# Binder design against a STAS domain-containing protein from Pirellulaceae

Target, a STAS domain-containing protein from Pirellulaceae: MNLEITSSKDNVVHVAIFGKVTQDATTRDVDRIAELLGAEAYSQNVLLNLRDTEMIDSSGIGWLLVCHKKFKENGGRMICYSAPPVVANVFRLMRMDLVFDSAANAAEAEKLAGVTSQE

Starting design, a 94-residue minibinder: GESREEEIDRLIERLEEHFNSSPDFSEDAWEAWKKFFDRALRLSRIYQRLGKRAEAGGAAGAEQAAFYRRQYEDMLGALRYLADRLIERLEEQQ

In silico complex, binder last:
Amino acid sequence: MNLEITSSKDNVVHVAIFGKVTQDATTRDVDRIAELLGAEAYSQNVLLNLRDTEMIDSSGIGWLLVCHKKFKENGGRMICYSAPPVVANVFRLMRMDLVFDSAANAAEAEKLAGVTSQE
Amino acid sequence: GESREEEIDRLIERLEEHFNSSPDFSEDAWEAWKKFFDRALRLSRIYQRLGKRAEAGGAAGAEQAAFYRRQYEDMLGALRYLADRLIERLEEQQ
């Protein structure tokens, strides 16, 4: 699993996830979100782009839940978007919509985050 | 009293009651959640055991022990939060 910042402005950070979100990806020795975004990562509005996520298993779901809880505790927000069918099917079966927000695409994710274009 | 794991087990039993009474959830959905909770709790126990083994290494294992304890506590906290959140949302849909 690789994480990459693809956009950072207007208090919204887009982070792309590549590869498999599985046990070895659950950051057994480092917090991957804090490593990428620094000490204030969980106080930001982070939009997770899942387009290039190959699969997710129960360990990956656990990782997302821990991240979601950290965002909630620190005043930030986690929104997932563009989940491919293999990921979206897991989210639908488990009703992850009852737990954290997800959107079809980046524009919808930004609307959920409360981002409006202001200059 | 009750350990954090026993509290989570009790919350999962309550969650099962809500799933069984909800027309919006299939049995397949509950089986997926039950499997997830079982596996997540097993993983947290592994972290707890790894932490105790690292503590047995004395000062040399202290950093690793702290890491595994944090993973254990974070997982249990997330599971409790999740169970509470699901129960809350299912009650709102009655």
């Amino acid at each position: 699993m690789n994480l990459e910042i693809t956009s950072s402005k207007d208090n919204v950070v887009h982070v792309a996830i590549f590869g498999k979100v599985t046990q070895d990806a659950t950051t057994r020795d480092v917090d991957r979100i804090a490593e990428l975004l620094g000490a204030e990562a969980y106080s930001q509005n982070v939009l997770l782009n899942l387009r290039d996520t190959e699969m997710i298993d129960s360990s990956g779901i656990g990782w997302l839940l821990v991240c979601h809880k950290k965002f909630k505790e620190n005043g930030g927000r986690m929104i997932c978007y563009s989940a491919p069918p293999v990921v979206a099917n897991v989210f639908r079966l488990m009703r992850m919509d009852l737990v954290f927000d997800s959107a079809a695409n980046a524009a919808e994710a930004e609307k959920l985050a409360g981002v409006t274009s202001q200059e | 009293g009750e350990s954090r794991e026993e509290e989570i087990d009790r919350l999962i039993e309550r969650l099962e009651e809500h799933f069984n009474s909800s027309p919006d959830f299939s049995e397949d959905a509950w089986e997926a959640w039950k499997k997830f909770f079982d596996r997540a709790l097993r993983l947290s126990r592994i972290y707890q055991r790894l932490g105790k083994r690292a503590e047995a290494g004395g000062a040399a294992g202290a950093e690793q022990a702290a890491f595994y304890r944090r993973q254990y506590e974070d997982m249990l906290g997330a599971l409790r939060y999740l169970a509470d959140r699901l129960i809350e949302r299912l009650e709102e849909q009655q």

Every effect described here is judged from a computed interface score on a predicted structure; neither the structures nor the outcomes have been measured.

## D74L and Y81W

The first variant changes two residues on the binder's helix 3, D74L and Y81W, and it ranks worse than the parent, which here is the starting design. In the parent, Asp74 forms a salt bridge with the target's Lys70, while Tyr81 hydrogen-bonds to His68 and lies against His68 and Lys69. Leucine has no charge to offer Lys70, which probably contributes to the loss. The variant has no reliably modelled interface, so the effect of the tryptophan can't be separated from that of the leucine. The parent stays.

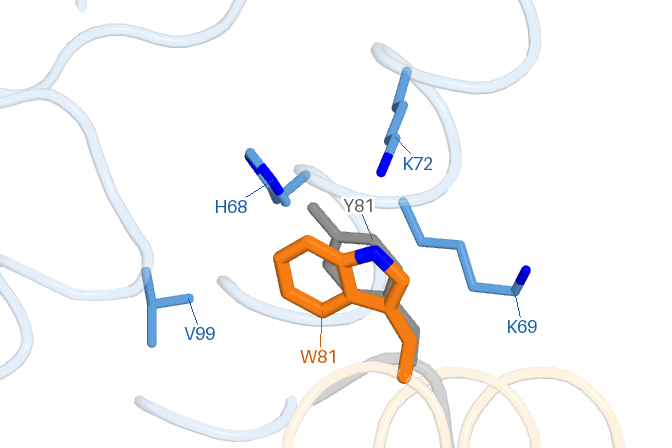
Close-up of Y81W, with the old side chain in gray, the new one in orange and target residues His68, Lys69, Lys72 and Val99 in blue. In every panel, a dashed line is a polar contact in that particular model; the text follows the consensus of the predictions, so the two can differ.

## F25K, A78H, R85N and L86F

This variant combines F25K in a loop with A78H, R85N and L86F on helix 3, and its predicted affinity decreases sharply. In the parent, Phe25 rests on the target's Arg95 and Leu98, Ala78 fits against Leu65 and Val66, Arg85 hydrogen-bonds to the backbone of Leu98, and Leu86 touches Val99. The mutations put a positive charge beside Arg95 and a larger, polar ring against two aliphatic residues, both plausible sources of harm. With four changes and no trustworthy pose, the blame can't be divided. The parent is unchanged.

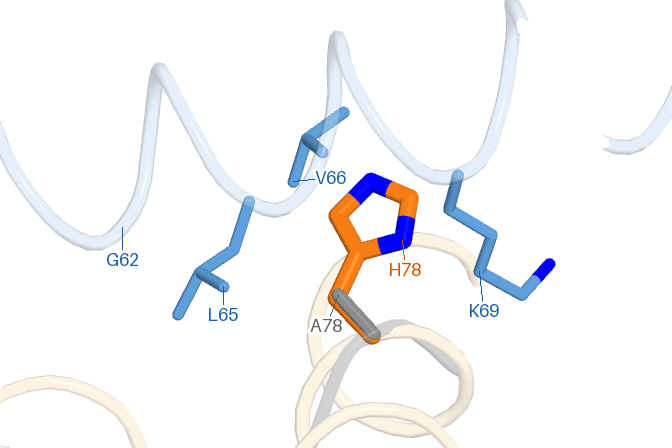
Close-up of A78H laid onto the earlier design's pose, with target residues Gly62, Leu65, Val66 and Lys69.

## A29E and R39A

Two helix 2 positions change here, A29E and R39A, and the variant ranks about level with the parent. Ala29 sits at the margin of the interface, with only slight contact to the target's Leu93; Glu29 adds an equally slight contact to Arg95. Residue 39 grazes Ser58 both as arginine and as alanine. Elsewhere, the binder's Phe67 loses its contact with Arg28. Neither side chain does much before or after, which fits the flat result. The mutations are not carried forward.

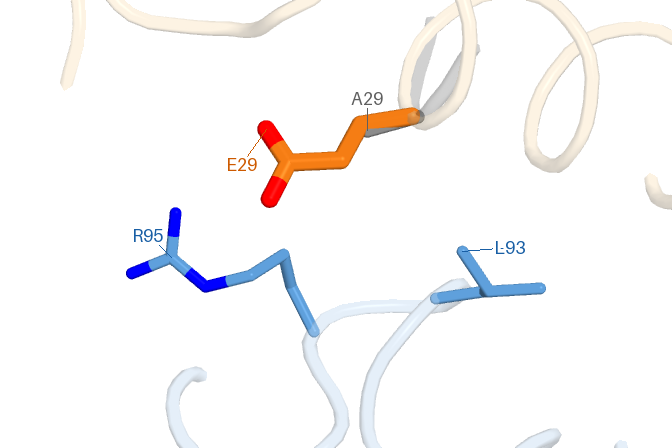
Close-up of A29E, with target residues Leu93 and Arg95.

## A32L

A single mutation on helix 2, A32L, gives a variant that is predicted to bind worse. Ala32 lies directly against the target's Leu93 in the parent. Leucine is just as nonpolar, so polarity is not the problem; the likelier one is size, with the longer side chain asking for room that a close helix contact may not have. The variant's own interface is not modelled confidently enough to confirm this. Alanine remains at 32.

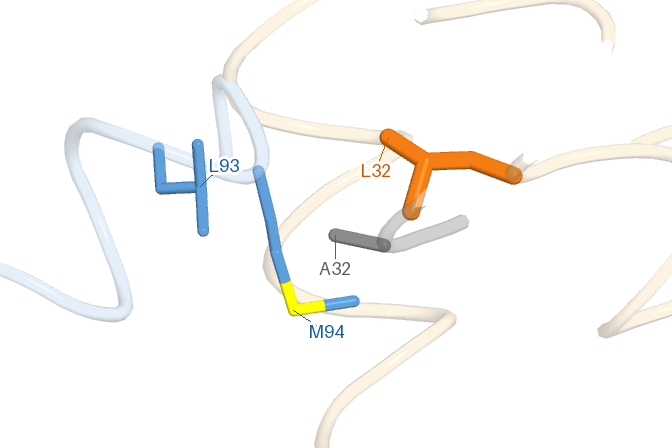
Close-up of A32L laid onto the earlier design's pose, with target residues Leu93 and Met94.

## F25M, F36K, Y47Q and F67S

Four positions change together, F25M in the loop, F36K and Y47Q on helix 2, and F67S on helix 3, and the variant ranks far worse. Phe36 has the broadest contacts of the four: in the parent it reaches the target's Ser58, Ile61, Gly62, Leu65 and Met94. Phe25 covers Arg95 and Leu98, Phe67 lies on Arg28 and Asp29, and Tyr47 only brushes Thr26. Placing a charged lysine among Ile61, Leu65 and Met94 is a likely source of trouble, though the other three mutations may share in it, and no dependable pose shows what replaces the old contacts. The parent holds.

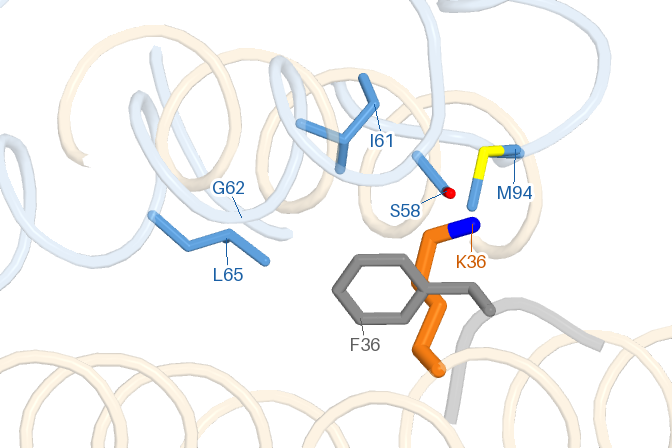
Close-up of F36K laid onto the earlier design's pose, with target residues Ser58, Ile61, Gly62, Leu65 and Met94.

## F67K and G77E

This variant carries two helix 3 mutations, F67K and G77E, and its predicted affinity decreases. Phe67 lies over Arg28 and Asp29 of a target loop, and Gly77 has a marginal contact with Lys69. On charge alone, lysine could suit Asp29 and glutamate could suit Lys69, yet the pair fails. Opposite charges nearby are evidently no guarantee, and without a confident pose the contacts offer no explanation. Neither mutation is kept.

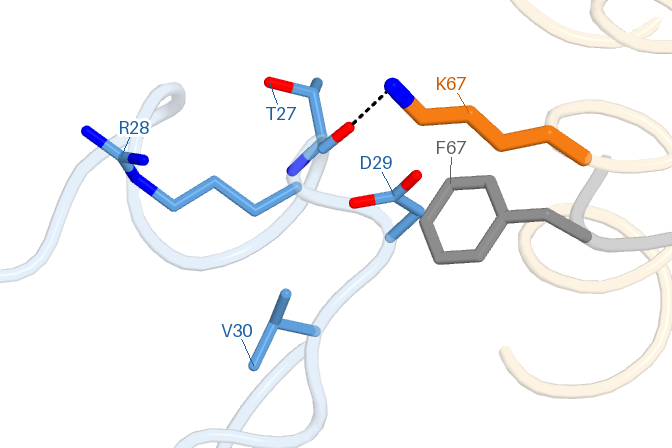
Close-up of F67K, with target residues Thr27, Arg28, Asp29 and Val30.

## F25Y, F67H, A78M and Y81L

Here F25Y in the loop joins F67H, A78M and Y81L on helix 3, and the variant ranks worse than the parent. The parent's Phe25 contacts Arg95 and Leu98, Phe67 contacts Arg28 and Asp29, Ala78 sits on Leu65 and Val66, and Tyr81 both hydrogen-bonds to His68 and covers His68 and Lys69. Leucine can't make that side-chain hydrogen bond, one possible part of the cost. The interface is not confidently modelled, and the four effects remain tangled. The parent continues as before.

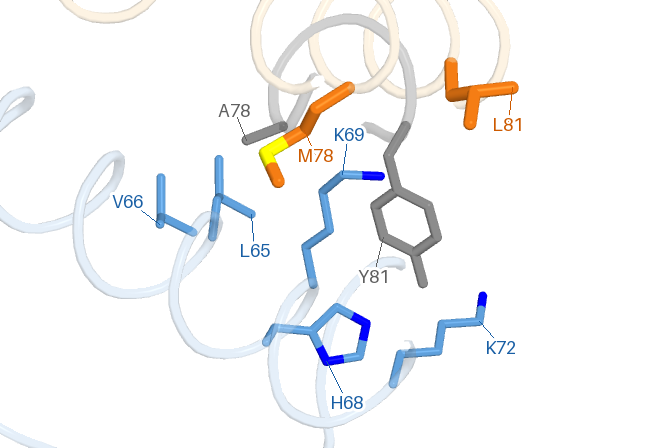
Close-up of A78M and Y81L, with target residues Leu65, Val66, His68, Lys69 and Lys72.

## A29V and F67Y

A29V on helix 2 and F67Y on helix 3 together leave the predicted affinity essentially unchanged. Val29 makes slight contacts with Leu93, Met94 and Arg95, where Ala29 had only Leu93. Tyr67 keeps the parent's contacts with Arg28 and Asp29 and adds a hydrogen bond to the backbone of Thr27. Trp33 and Arg85 also gain contacts with Val99. The longer list of contacts brings no predicted benefit, and nothing in it explains why. The parent remains the starting design.

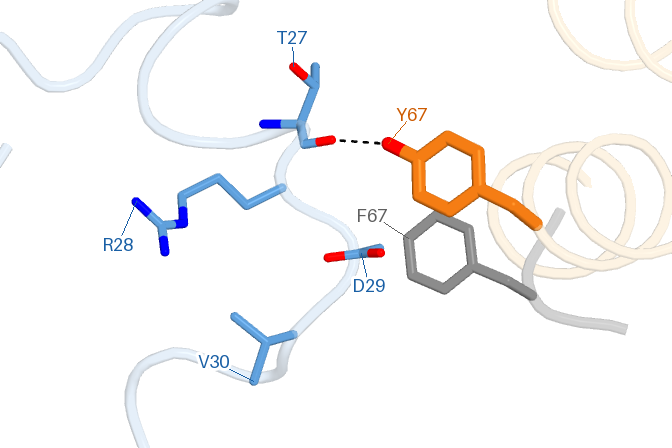
Close-up of F67Y, with target residues Thr27, Arg28, Asp29 and Val30.

## R39D and Y47L

Two helix 2 mutations, R39D and Y47L, produce a variant that is predicted to bind better than the parent. Arg39 merely grazes Ser58, whereas Asp39 hydrogen-bonds to it and rests against it. Tyr47 had a faint contact with Thr26; Leu47 settles on Thr27. Nearby, Leu43 gains Gln23, Leu50 gains Thr27, and Gln64 hydrogen-bonds to Asp29. A short acid beside a serine hydroxyl is a reasonable polar match, but the two mutations came together and their shares are unknown. Both are carried forward, and this variant becomes the parent.

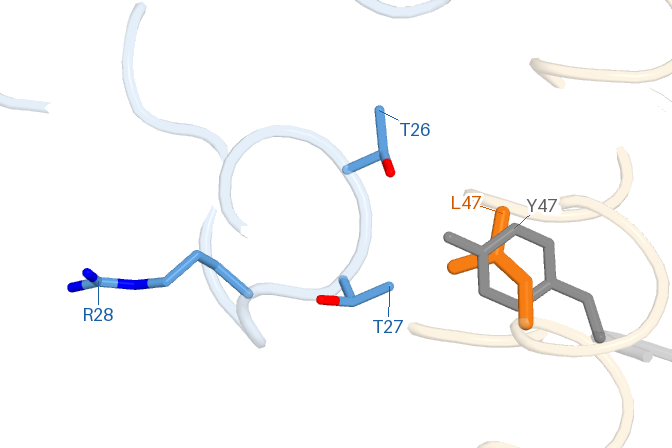
Close-up of Y47L, with target residues Thr26, Thr27 and Arg28.

## W33Y

The next variant makes one change on helix 2, W33Y, and it ranks better. In the parent, Trp33 hydrogen-bonds to the backbone of Met94 and covers Met94 and Met96. Tyr33 gives up Met96 but keeps Met94, and its side chain hydrogen-bonds to the backbone of both Met94 and Arg95. A smaller aromatic ring with a polar hydroxyl seems to suit this mixed site. The gain comes despite lost contacts elsewhere: Tyr68 with Thr27, Tyr81 with Lys72, and Leu82 with Leu65. Tyr33 joins the parent.

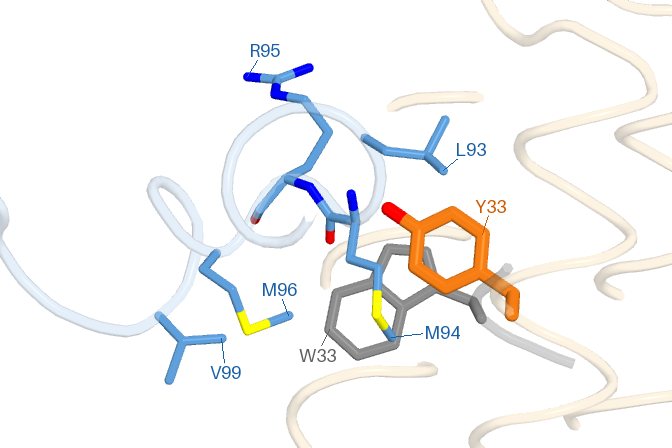
Close-up of W33Y, with target residues Leu93, Met94, Arg95, Met96 and Val99.

## F67G

One mutation near the start of helix 3, F67G, raises the predicted affinity by a large margin. Phe67 in the current parent lies against Asp29, Val30 and Asp31, and Gly67 retains only a trace of contact with Asp29. The contacts therefore don't directly account for the gain. One inference is that a nonpolar ring gains little beside two acidic residues, so removing it costs little. Farther along the helix, Asp74 now also rests on Lys70, and Tyr81 regains its hydrogen bond to His68, while Leu43 loses Thr26 and Tyr68 loses a hydrogen bond to the backbone of Thr27. Gly67 is carried forward.

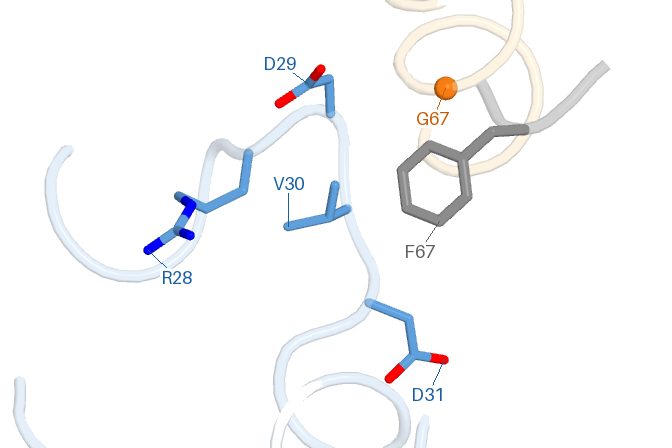
Close-up of F67G, with target residues Arg28, Asp29, Val30 and Asp31.

## L43F, Q64A, Y81W and L82F

L43F on helix 2 is combined with Q64A, Y81W and L82F on helix 3, and the variant ranks better than the parent. Phe43 keeps Leu43's contacts with Gln23 and Ser59 and adds Thr26 and Thr27. Ala64 nearly lets go of Asp29. Trp81 loses the hydrogen bond to His68 but still covers His68 and Lys69 and now reaches Val99, which Phe82 also touches while holding on to Leu65. The broader aromatic surface may be what helps, though the four mutations can't be ranked against one another. Y81W also appeared in the losing pair with D74L, so its effect may depend on its surroundings. All four mutations enter the parent.

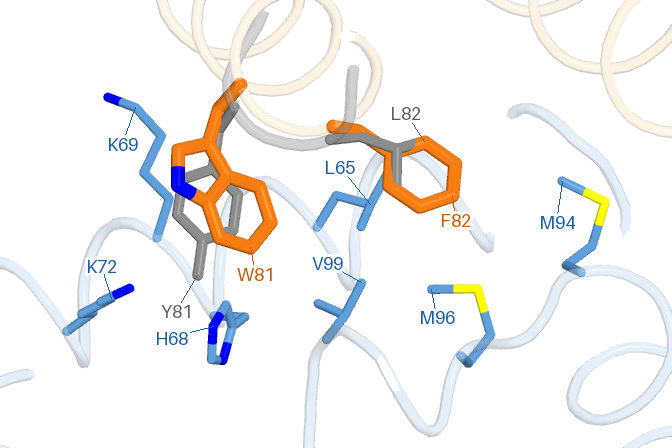
Close-up of Y81W and L82F, with target residues Leu65, His68, Lys69, Lys72, Met94, Met96 and Val99.

## Y33K, Q71L, A78D and W81E

This variant joins Y33K on helix 2 to Q71L, A78D and W81E on helix 3, and it is predicted to bind far worse. The parent's Tyr33 hydrogen-bonds to the backbone of Met94, Gln71 rests on Asp29, Ala78 on Leu65 and Val66, and Trp81 on His68, Lys69 and Val99. A78D sets a negative charge against two aliphatic residues, a probable liability. The other mutations also remove established side chains, and there is no reliable pose from which to apportion the damage. The parent is retained.

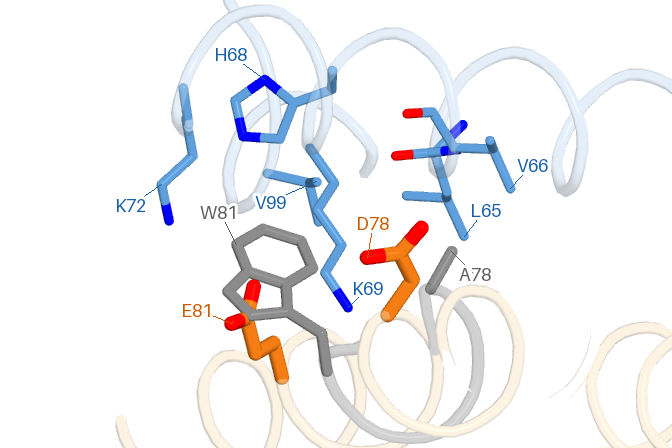
Close-up of A78D and W81E, with target residues Leu65, Val66, His68, Lys69, Lys72 and Val99.

## K35E, F36V, A78D and R85L

K35E and F36V on helix 2, with A78D and R85L on helix 3, make a variant that ranks far worse. Val36 keeps Ser58 and Ile61 but loses Gly62, Leu65 and Met94, as expected of a much smaller side chain. Asp78 trades Leu65 and Val66 for a salt bridge with Lys69, and Leu85 loses the hydrogen bond to the backbone of Leu98. Glu35 gains contact with Ser58. The whole binder shifts: Phe25 picks up Arg95 and Leu98 and Ala29 picks up Leu93, while Ala32 loses Leu93 and Asp39 loses Ser58. The new salt bridge doesn't rescue the set, and the parent stands.

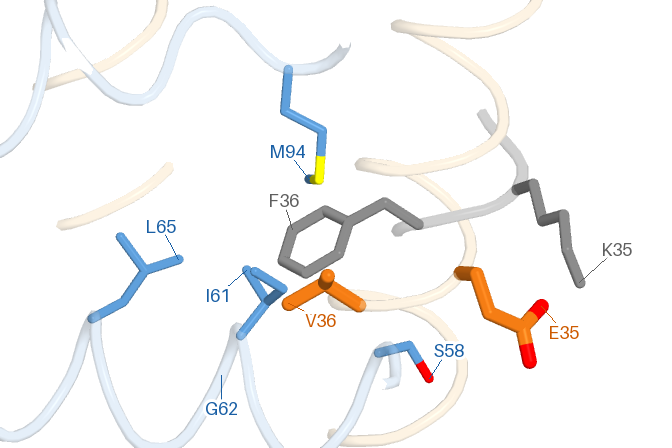
Close-up of F36V and K35E, with target residues Ser58, Ile61, Gly62, Leu65 and Met94.

## Q71N

A lone helix 3 mutation, Q71N, leaves the ranking about where it was. Gln71 rests on Asp29; Asn71 instead hydrogen-bonds to the backbone of Arg28 and Val30, and Ala64 moves into fuller contact with Asp29. Both side chains are polar amides, so one set of polar contacts may simply stand in for another. Glutamine stays in the parent.

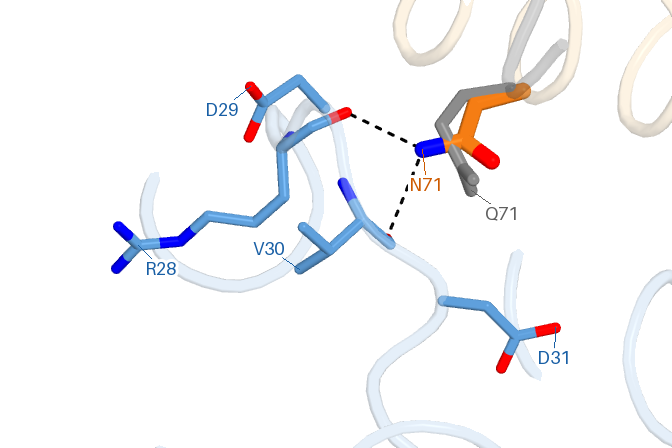
Close-up of Q71N, with target residues Arg28, Asp29, Val30 and Asp31.

## D39S and Y68E

D39S on helix 2 and Y68E on helix 3 together cause a large drop in predicted affinity. Asp39 hydrogen-bonds to Ser58 in the parent, and Tyr68 lies on Arg28 and Asp29. Glutamate at 68 brings a negative charge close to Asp29, a likely penalty, although Arg28 is also near. Since no confident pose emerges, the cost of losing Asp39 can't be isolated. Neither mutation is adopted.

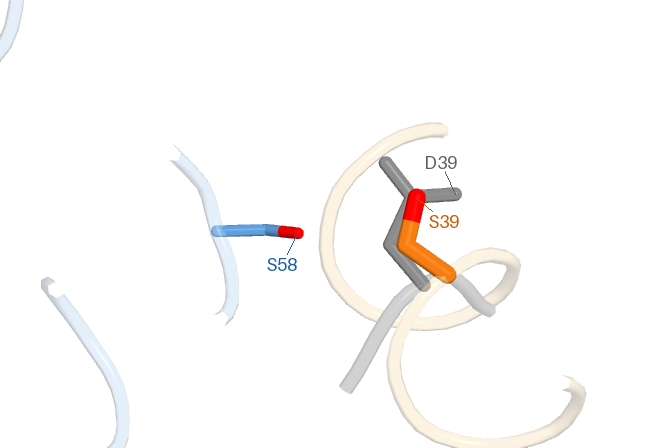
Close-up of D39S, with target residue Ser58.

## F43M and D74Q

The last variant pairs F43M on helix 2 with D74Q on helix 3, and it ranks far worse. Met43 keeps Thr27 and Ser59 but loses Gln23 and Thr26. Gln74 still touches Val66 and Lys70, but a hydrogen bond to Lys70 replaces the salt bridge, because glutamine is neutral. Gln71 also loses Asp29, and Arg85 its hydrogen bond to the backbone of Leu98. Weaker charge pairing is a reasonable partial explanation, with the share due to Met43 unresolved. The parent is not replaced.

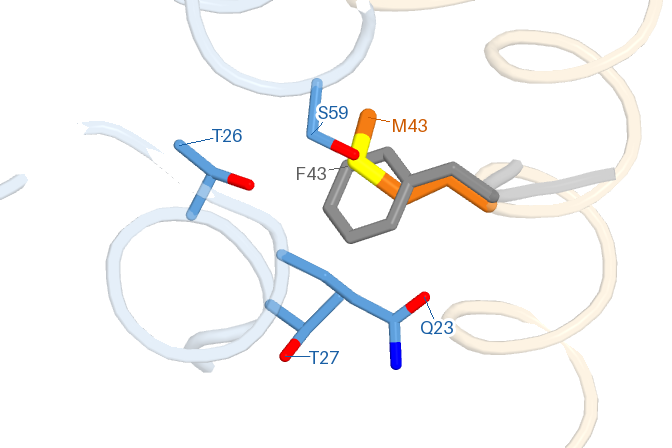
Close-up of F43M, with target residues Gln23, Thr26, Thr27 and Ser59.

## The final design

The best design overall is the variant that introduced L43F, Q64A, Y81W and L82F, on top of R39D, Y47L, W33Y and F67G. It is predicted to bind far better than the starting design, with a confidently modelled interface.

Final design: GESREEEIDRLIERLEEHFNSSPDFSEDAWEAYKKFFDDALRFSRILQRLGKRAEAGGAAGAEAAAGYRRQYEDMLGALRWFADRLIERLEEQQ

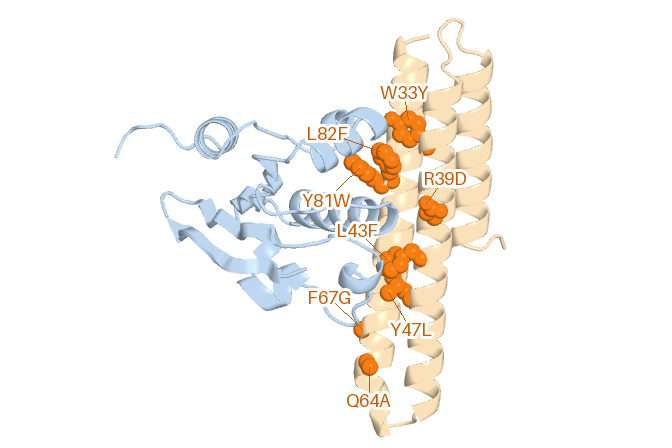
The whole final complex, with the target in pale blue, the binder in pale orange and the side chains that differ from the start as orange spheres.

## What this target wants from a binder

The predictions favor a binder that lays two helices over a mostly nonpolar surface and meets the polar groups at its edges. On helix 2, position 36 appears to need a large aromatic side chain for Ile61, Leu65 and Met94: lysine and valine both appear only in variants that rank far worse, though always with other mutations. Position 32 favors alanine against Leu93, and leucine alone is enough to lower the ranking. Position 33 favors tyrosine over tryptophan, a comparison made in isolation.

On helix 3, position 78 is best left as a small alanine beside Leu65 and Val66; histidine, methionine and aspartate all occur in losing sets. Position 74 probably wants an acid for Lys70, since leucine and glutamine both accompany losses. Arg85, which reaches the backbone of Leu98, is also worth keeping, with the same caveat. Aromatic side chains at 43, 81 and 82 are favored as a group, not proven one by one.

Around the Asp29 loop, glycine at 67 is the clearest single gain, while position 71 tolerates either glutamine or asparagine. Aspartate at 39 looks useful opposite Ser58, but it was never tested alone. What to avoid is charge against the nonpolar patch, extra bulk where the helices sit close, and the assumption that more contacts, or one new salt bridge, will mean stronger predicted binding.